Let's begin with a tryptophan. It sits in a loop near the C-terminus of our target, a cupin from Micrococcales, and shares the binding site with a cluster of acidic side chains and the chain's N-terminal stretch.

Here is the target: MGATLPISETQIENGTFRVTRWELEPGDTIPAHVHEHEYVVVPLTEGTLWATATDGTETAVELSIGISYARPAGASRTVENRGTAWIMFVEIETLS

And here is our starting minibinder, 89 residues long: NPRFAGFDHNDPLFRRLMGLLRRLLAQAAGGSVDDALAKEMGEAFAAYAKKHKDAQQFFTALVYQMREGMEYPQRAFIKEKMYEAVLAQ

Predicted structure:
């Protein structure tokens, strides 16, 4: 119940890419938002992210250090760290 | 403080939030953070976020500063109030 906001830091934004590092302490939730373009997630920790779609559907996303994956543009969802350890990952978003 | 150098220090909401941060850090050093003050921080941050595009950068700077002066439970409580206030917008 005690959702909190995560830390983010934009590392690169150069007209082609936006690279953002996210840090989620236990209980942190990224609010629902829309990515305009397909993006890559690069985990920096192990962990489970819990994504909730606008219809309430919950999905567990298992992160493994250095095992990158891509996400499509468009879907709005919240992303929460329900665990007891920090979760960190990098998002690489194309801007064109 | 170089952590905050990139923000408009003449902005009234920025100045209010920096004052609230100072008061919250002082309370935390004394062992407890007042619920009303944490809610006030949340409301001020929500107002800032409504007006400014750099709100996430400011939130990050605020959290880094709180990490230096507060234990996890205290700053998590403040972060919760900031999140609740943003959602109420």
């Amino acid at each position: 119940m005690g959702a909190t906001l995560p830390i983010s830091e934009t590392q690169i934004e150069n007209g082609t890419f936006r690279v953002t590092r996210w840090e989620l302490e236990p209980g942190d939730t990224i609010p629902a938002h829309v990515h305009e373009h397909e993006y890559v997630v690069v985990p920096l920790t192990e962990g489970t992210l819990w994504a909730t779609a606008t219809d309430g559907t919950e999905t567990a996303v298992e992160l493994s250090i250095g095992i990158s994956y891509a996400r499509p543009a468009g879907a709005s969802r919240t992303v929460e760290n329900r665990g007891t350890a920090w979760i960190m990952f990098v998002e690489i978003e194309t801007l064109s | 403080n170089p952590r905050f150098a990139g923000f408009d220090h003449n902005d009234p909401l920025f100045r209010r939030l920096m004052g609230l941060l100072r008061r919250l850090l002082a309370q935390a050093a004394g062992g407890s953070v007042d619920d009303a003050l944490a809610k006030e921080m949340g409301e001020a941050f929500a107002a800032y976020a409504k007006k400014h595009k750099d709100a996430q950068q400011f939130f990050t700077a605020l959290v880094y500063q709180m990490r230096e002066g507060m234990e996890y439970p205290q700053r998590a409580f403040i972060k919760e109030k900031m999140y609740e206030a943003v959602l109420a917008q």

Every structure and binding effect I describe is a computed prediction, not a measurement.

On the binder's helix 3, Q56, F59, T60, V63 and Y64 follow the target from L5 to S8, while R67 lies against that tryptophan, W86. Helix 4 faces the target's first few residues and the region from E25 to D28. Each change is made to the binder, in the best design so far, which I call the template.

## Variant 1: T60Y

Against the target, the T60Y form is predicted to perform worse than the template. The threonine, on helix 3, rests against the target's I7 and hydrogen-bonds to the backbone of S8. The variant cannot be placed reliably, but I suspect that a tyrosine is too long for a spot so close to the target's strand.

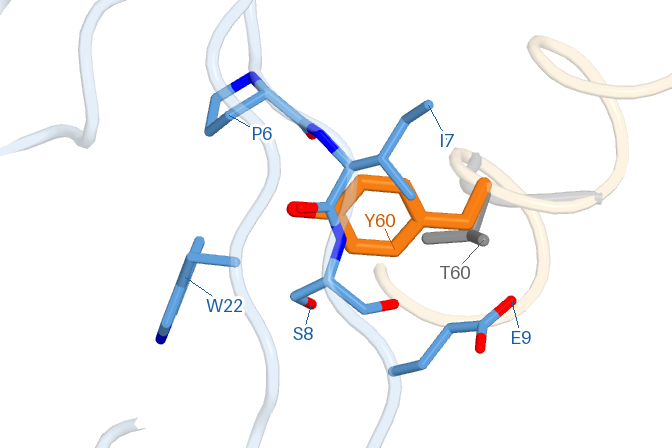
T60Y is laid onto the earlier design's pose near target I7, S8 and E9, with the old side chain gray, the new one orange and target residues blue. Here and below, any dashes link polar atoms that lie close in one sampled model; the text counts only contacts that most of the models share.

## Variant 2: R75H

In terms of predicted binding, R75H makes the binder inferior to the template. This helix 4 arginine forms a salt bridge with the target's E25. We have no dependable structure for the variant, but histidine is shorter and mostly uncharged at neutral pH, so it probably gives up that pairing.

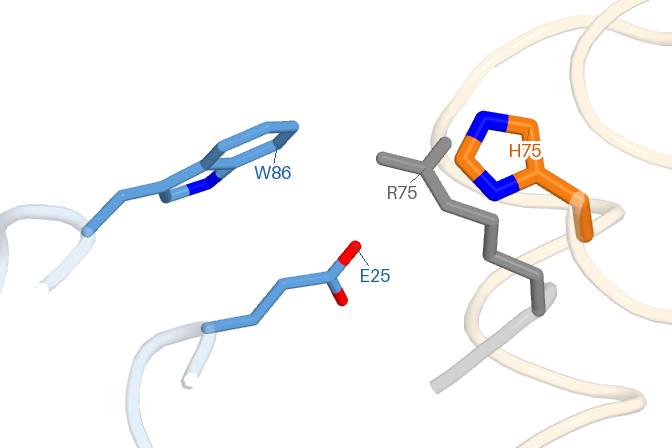
R75H is shown with target E25 and W86.

## Variant 3: Q56V

Swapped into the template, the Q56V change impairs modelled binding. From helix 3, the glutamine hydrogen-bonds to the target's S8 and to the backbone of P6. Where the valine ends up is uncertain, but its side chain cannot form hydrogen bonds, which may account for the loss.

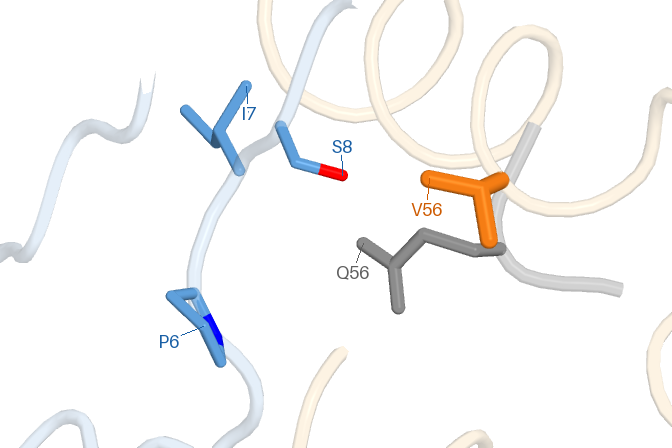
Q56V appears beside target P6, I7 and S8.

## Variant 4: Y64D

The Y64D change is expected to hurt binding. The tyrosine, further along helix 3, leans on the target's I7 and hydrogen-bonds to R21. You might imagine an aspartate pairing with that arginine, but no trustworthy arrangement emerges. My inference is that we uncover I7 while bringing a negative charge near the target's E9 and E23.

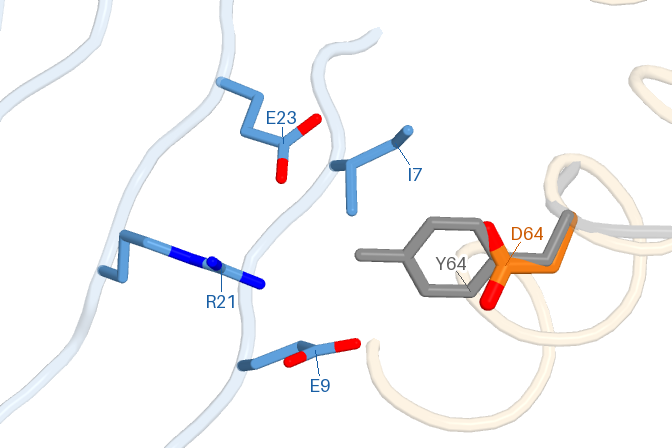
Y64D is overlaid on the earlier design's pose, among target I7, E9, R21 and E23.

## Variant 5: Y83L

The Y83L form is computed to bind the target less well than the template does. On helix 4, the tyrosine lies along the target's A3, T4 and L5. Leucine is hydrophobic too, but has neither the flat ring nor the hydroxyl. With its contacts unresolved, we cannot say which difference matters.

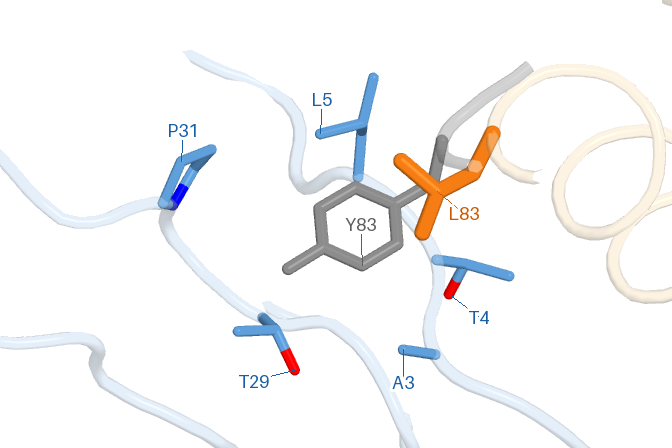
Y83L is drawn with target A3, T4, L5 and T29.

## Variant 6: K79Q

For binding the target, K79Q leaves the binder predicted to be inferior to the template. This helix 4 lysine touches the target's T4 and forms salt bridges with E25 and D28. Glutamine keeps much of the length and stays polar, so the missing charge is the likely cost, although the variant's placement is unclear.

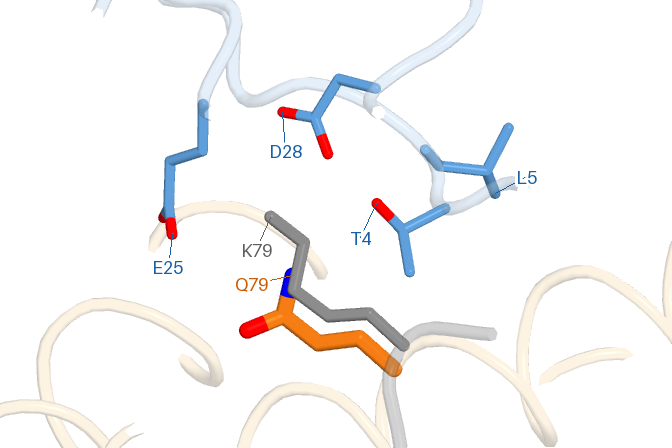
K79Q is seen alongside target T4, E25 and D28.

## Variant 7: E80V

Introduced into the template, E80V weakens predicted binding. The glutamate, next along helix 4, sits against the target's G2. The prediction does not settle on a geometry for the variant. Perhaps a short, branched, nonpolar side chain is a poor partner for the exposed backbone at the start of the target's chain.

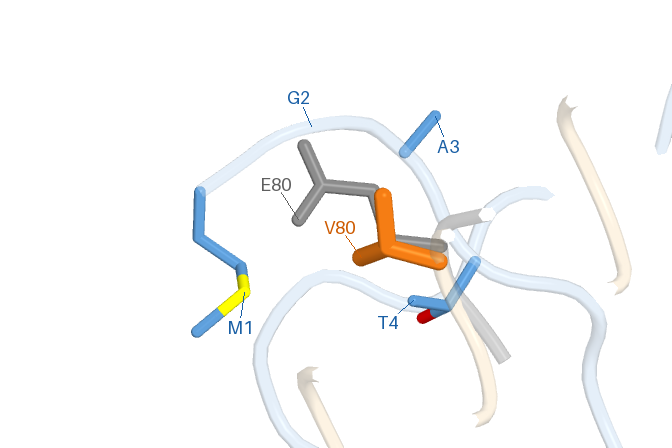
E80V is shown with target M1 through T4.

## Variant 8: A76L

The A76L change hurts computed binding. The alanine on helix 4 only grazes the target's T4, so there is little contact to lose, and the leucine's position is undetermined. The contacts don't explain this result, though they remind us that a loose contact need not mean a hydrophobic pocket waiting to be filled.

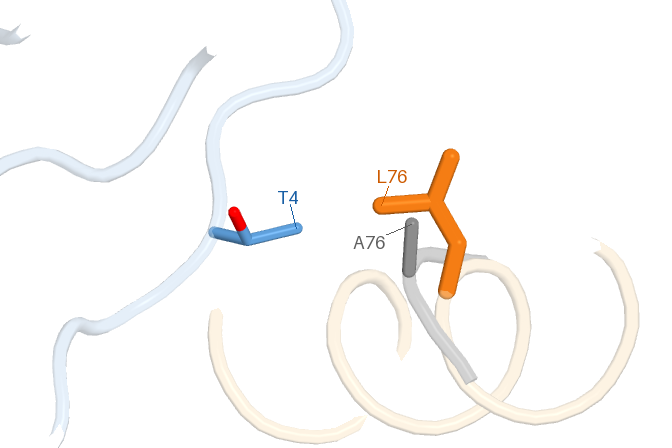
A76L appears next to target T4.

## Variant 9: R67D

Against the target, the R67D form is expected to do worse than the template. The helix 3 arginine makes salt bridges with the target's E23 and E25 and lies against W86. We get no reliable complex, but an aspartate would presumably be repelled by those glutamates. Our template is still the starting design.

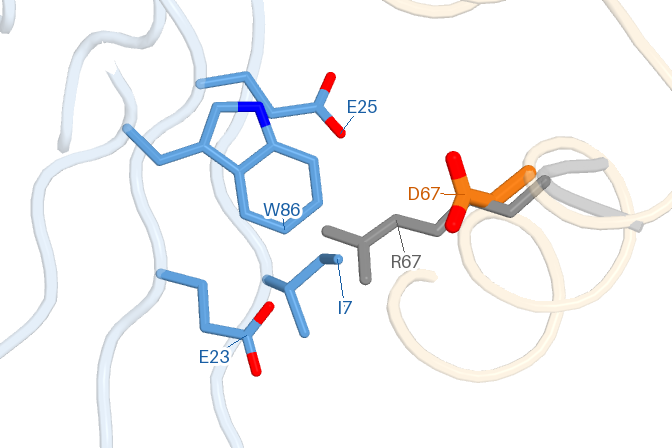
R67D is placed on the earlier design's pose, with target E23, E25 and W86.

## Variant 10: F59Y

In terms of modelled binding, F59Y makes the binder superior to the template. The phenylalanine on helix 3 nestles against the target's L5 and P6. Tyrosine keeps those contacts, extends to I7 and adds a hydrogen bond to the backbone of L5. The gain plausibly comes from preserving the ring's fit while giving a backbone group a polar partner. We carry F59Y forward.

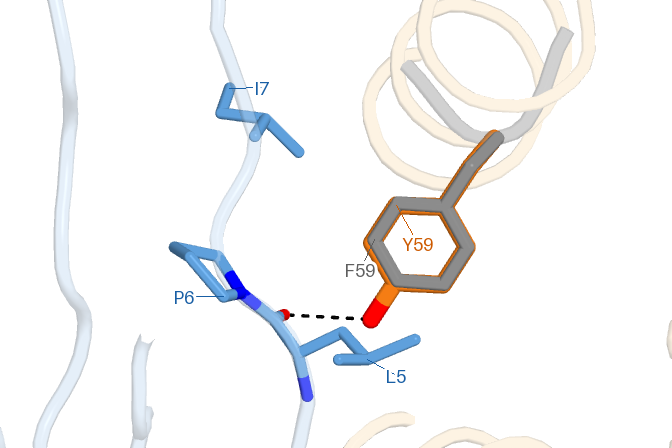
F59Y is drawn beside target L5, P6 and I7.

## Variant 11: T60Y

Swapped into the template that now carries Y59, T60Y sharply impairs predicted binding. Again we remove the threonine that touches the target's I7 and bonds to the S8 backbone, and again the variant's arrangement is uncertain. Improving the neighbouring position does not seem to make room for a ring here.

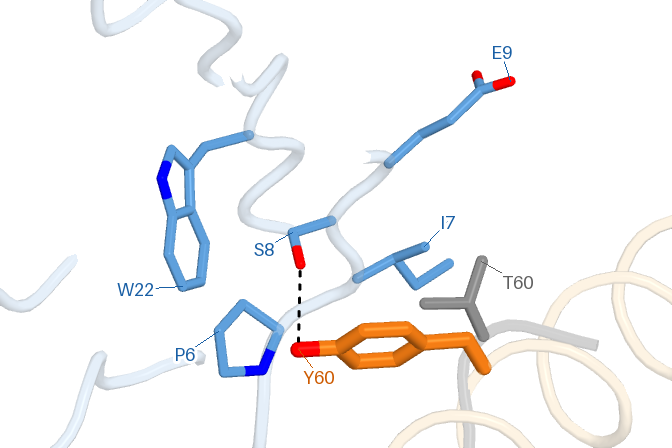
T60Y is shown with target P6 through E9, and W22.

## Variant 12: A76N

The A76N change is predicted to help binding. Where alanine brushes the target's T4, asparagine brushes T4 and P26, and such faint contacts don't explain the gain. Since the similarly sized leucine does worse in the starting design, this edge of the interface may prefer a polar group. A76N joins F59Y in the template.

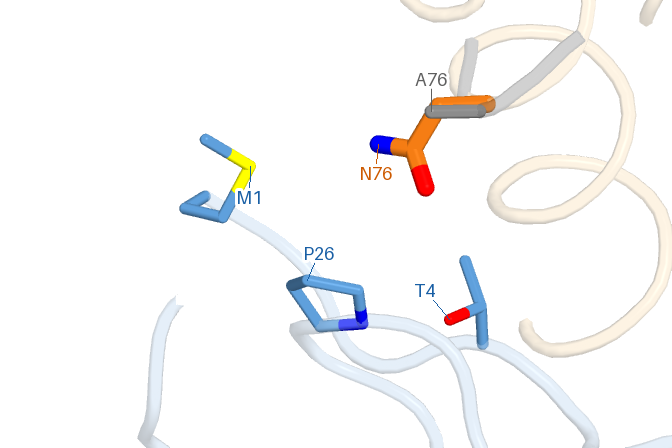
A76N is seen with target M1, T4 and P26.

## Variant 13: R75K

Against the target, the R75K form is computed to perform better than the template. Lysine keeps the salt bridge to the target's E25, while the binder's Y72 loses its hydrogen bond to the backbone of target P26. Taken with the histidine result, this suggests that positive charge matters here, but the contacts leave lysine's advantage over arginine unexplained. We keep R75K.

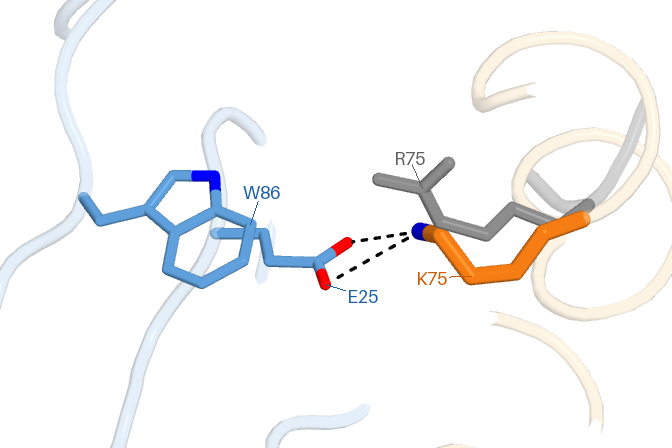
R75K appears with target E25 and W86.

## Variant 14: R67F

For predicted binding, R67F makes the binder far inferior to the template. Phenylalanine still touches the target's W86 and E25, but the salt bridges to E23 and E25 are gone. Elsewhere, the binder's Q56 picks up target W22 and its Y83 picks up target T29, while its Y64 stops resting on target E9, a contact present in the template. Apparently, a ring against the tryptophan cannot replace the charge pairing.

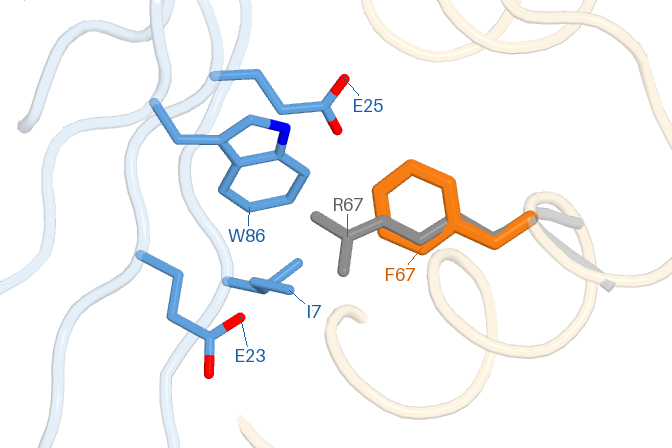
R67F is drawn among target I7, E23, E25 and W86.

## Variant 15: R67D

Put into the current template, R67D severely impairs modelled binding. We give up the arginine's bridges to the target's E23 and E25, and no convincing arrangement takes their place. With both a neutral ring and an acid faring badly, the simplest reading is that this position needs a positive charge.

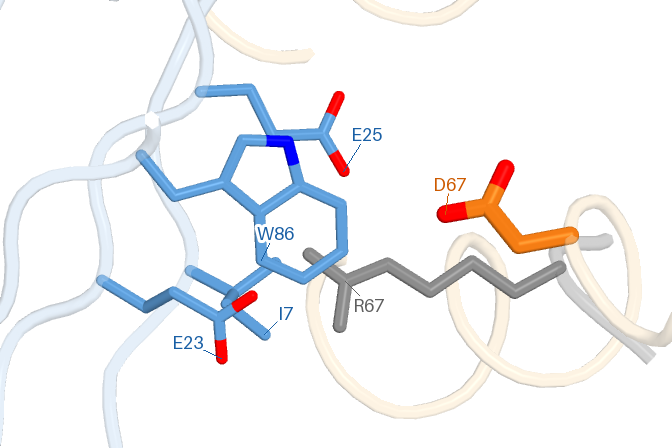
R67D is superimposed on the earlier design's pose, near target E23, E25 and W86.

## Variant 16: T60Y

The T60Y change, now alongside Y59, K75 and N76, is expected to hurt binding badly. This time we can examine the contacts. The tyrosine lies against the target's I7 and E9 but lacks threonine's hydrogen bond to the S8 backbone. The binder's Q56 also loses its bond to the backbone of target P6, and its Y64 lets go of target E9, bonding to E23 instead. It looks as though one bulky residue unsettles its neighbours along the helix.

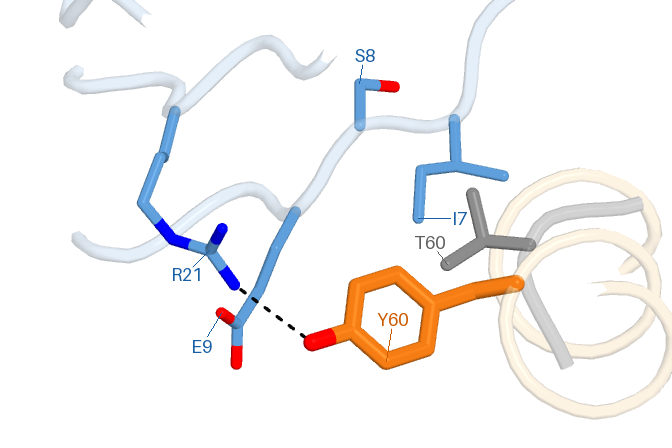
T60Y is shown beside target I7, S8, E9 and R21.

## Variant 17: Y83T

Against the target, the Y83T form is predicted to perform on a par with the template. Threonine keeps the contacts with the target's A3, T4 and L5 and adds a hydrogen bond to the L5 backbone. That bond, which leucine's side chain cannot make, may offset the loss of the ring, though the leucine comparison uses an earlier template. Y83 stays.

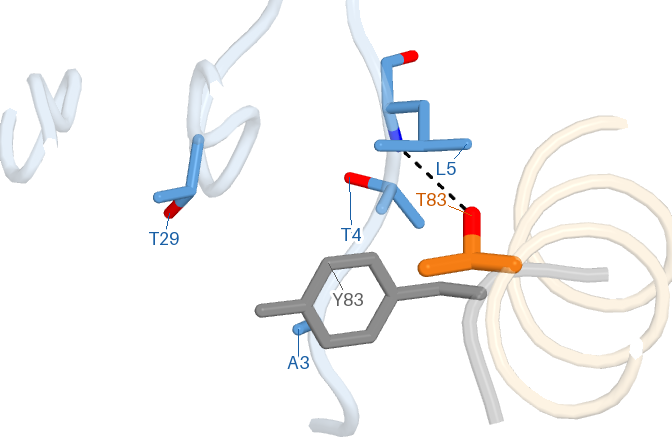
Y83T is seen with target A3, T4, L5 and T29.

## Variant 18: Y72W

In terms of computed binding, Y72W leaves the binder about level with the template. In the template, this helix 4 tyrosine only skims the target's E25 and P26, and tryptophan does the same. A larger ring probably has little to offer at such a peripheral position, and we retain Y72.

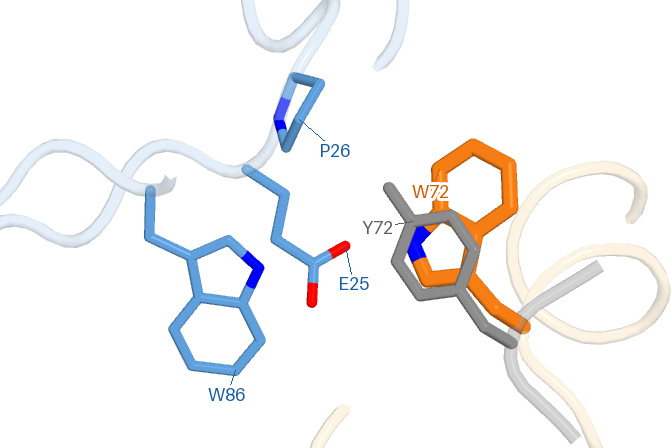
Y72W appears near target E25, P26 and W86.

## Variant 19: K79H

Swapped into the template, the K79H change greatly weakens predicted binding. The lysine spans the target's T4, E25 and D28, whereas the histidine cannot be located with confidence. As with glutamine, the likely problem is the lack of a dependable positive charge that can reach those acids. The template keeps K79.

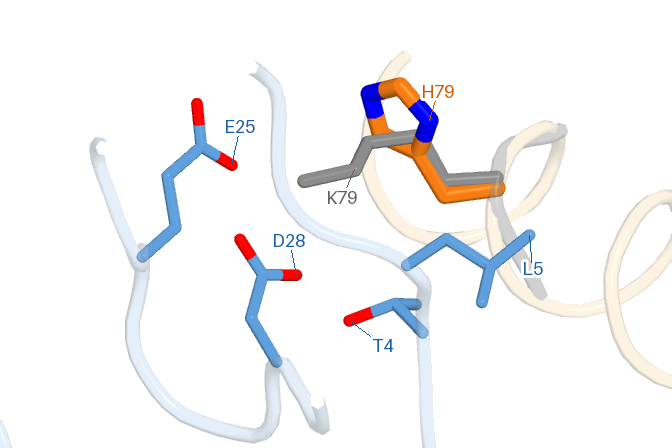
K79H is laid over the earlier design's pose, with target T4, E25 and D28.

## The design and its target

The best design of the series carries F59Y/R75K/A76N. It is predicted to bind far better than the start, and its interface is modelled with confidence.

Here is its sequence: NPRFAGFDHNDPLFRRLMGLLRRLLAQAAGGSVDDALAKEMGEAFAAYAKKHKDAQQFYTALVYQMREGMEYPQKNFIKEKMYEAVLAQ

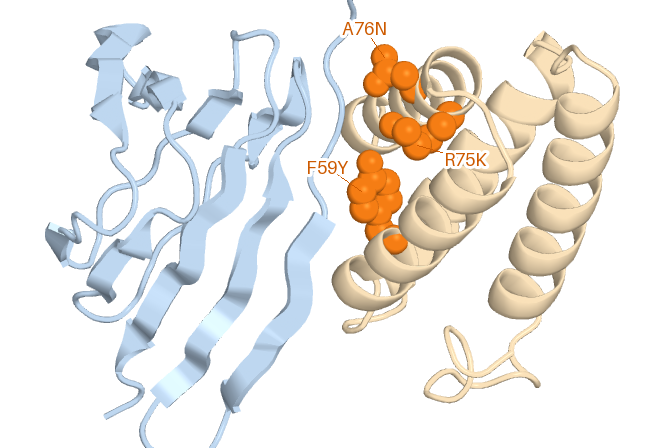
The whole final complex has the target in pale blue and the binder in pale orange, with side chains that differ from the start as orange spheres.

So what does this target want? Along its stretch from L5 to E9, the predictions favor side chains that combine close packing with hydrogen bonds, especially to the backbone. On the binder, that means glutamine at 56, tyrosine at 59, a compact threonine at 60 and tyrosine at 64, with V63 helping to cover target I7. Near the target's N-terminus, they favor glutamate at binder position 80, which in the final design bonds to the backbone of target G2, and either tyrosine or threonine at 83.

Facing the target's E23, E25 and D28, the predictions favor long, positively charged side chains: arginine at binder position 67 and lysines at 75 and 79. At the rim, they prefer asparagine at 76 and accept tyrosine or tryptophan at 72.

They argue against valine at 56 or 80, aspartate at 64, histidine at 75 and leucine at 76 or 83. Above all, to preserve predicted binding, avoid a bulky ring at 60 and keep the positive charges at 67 and 79.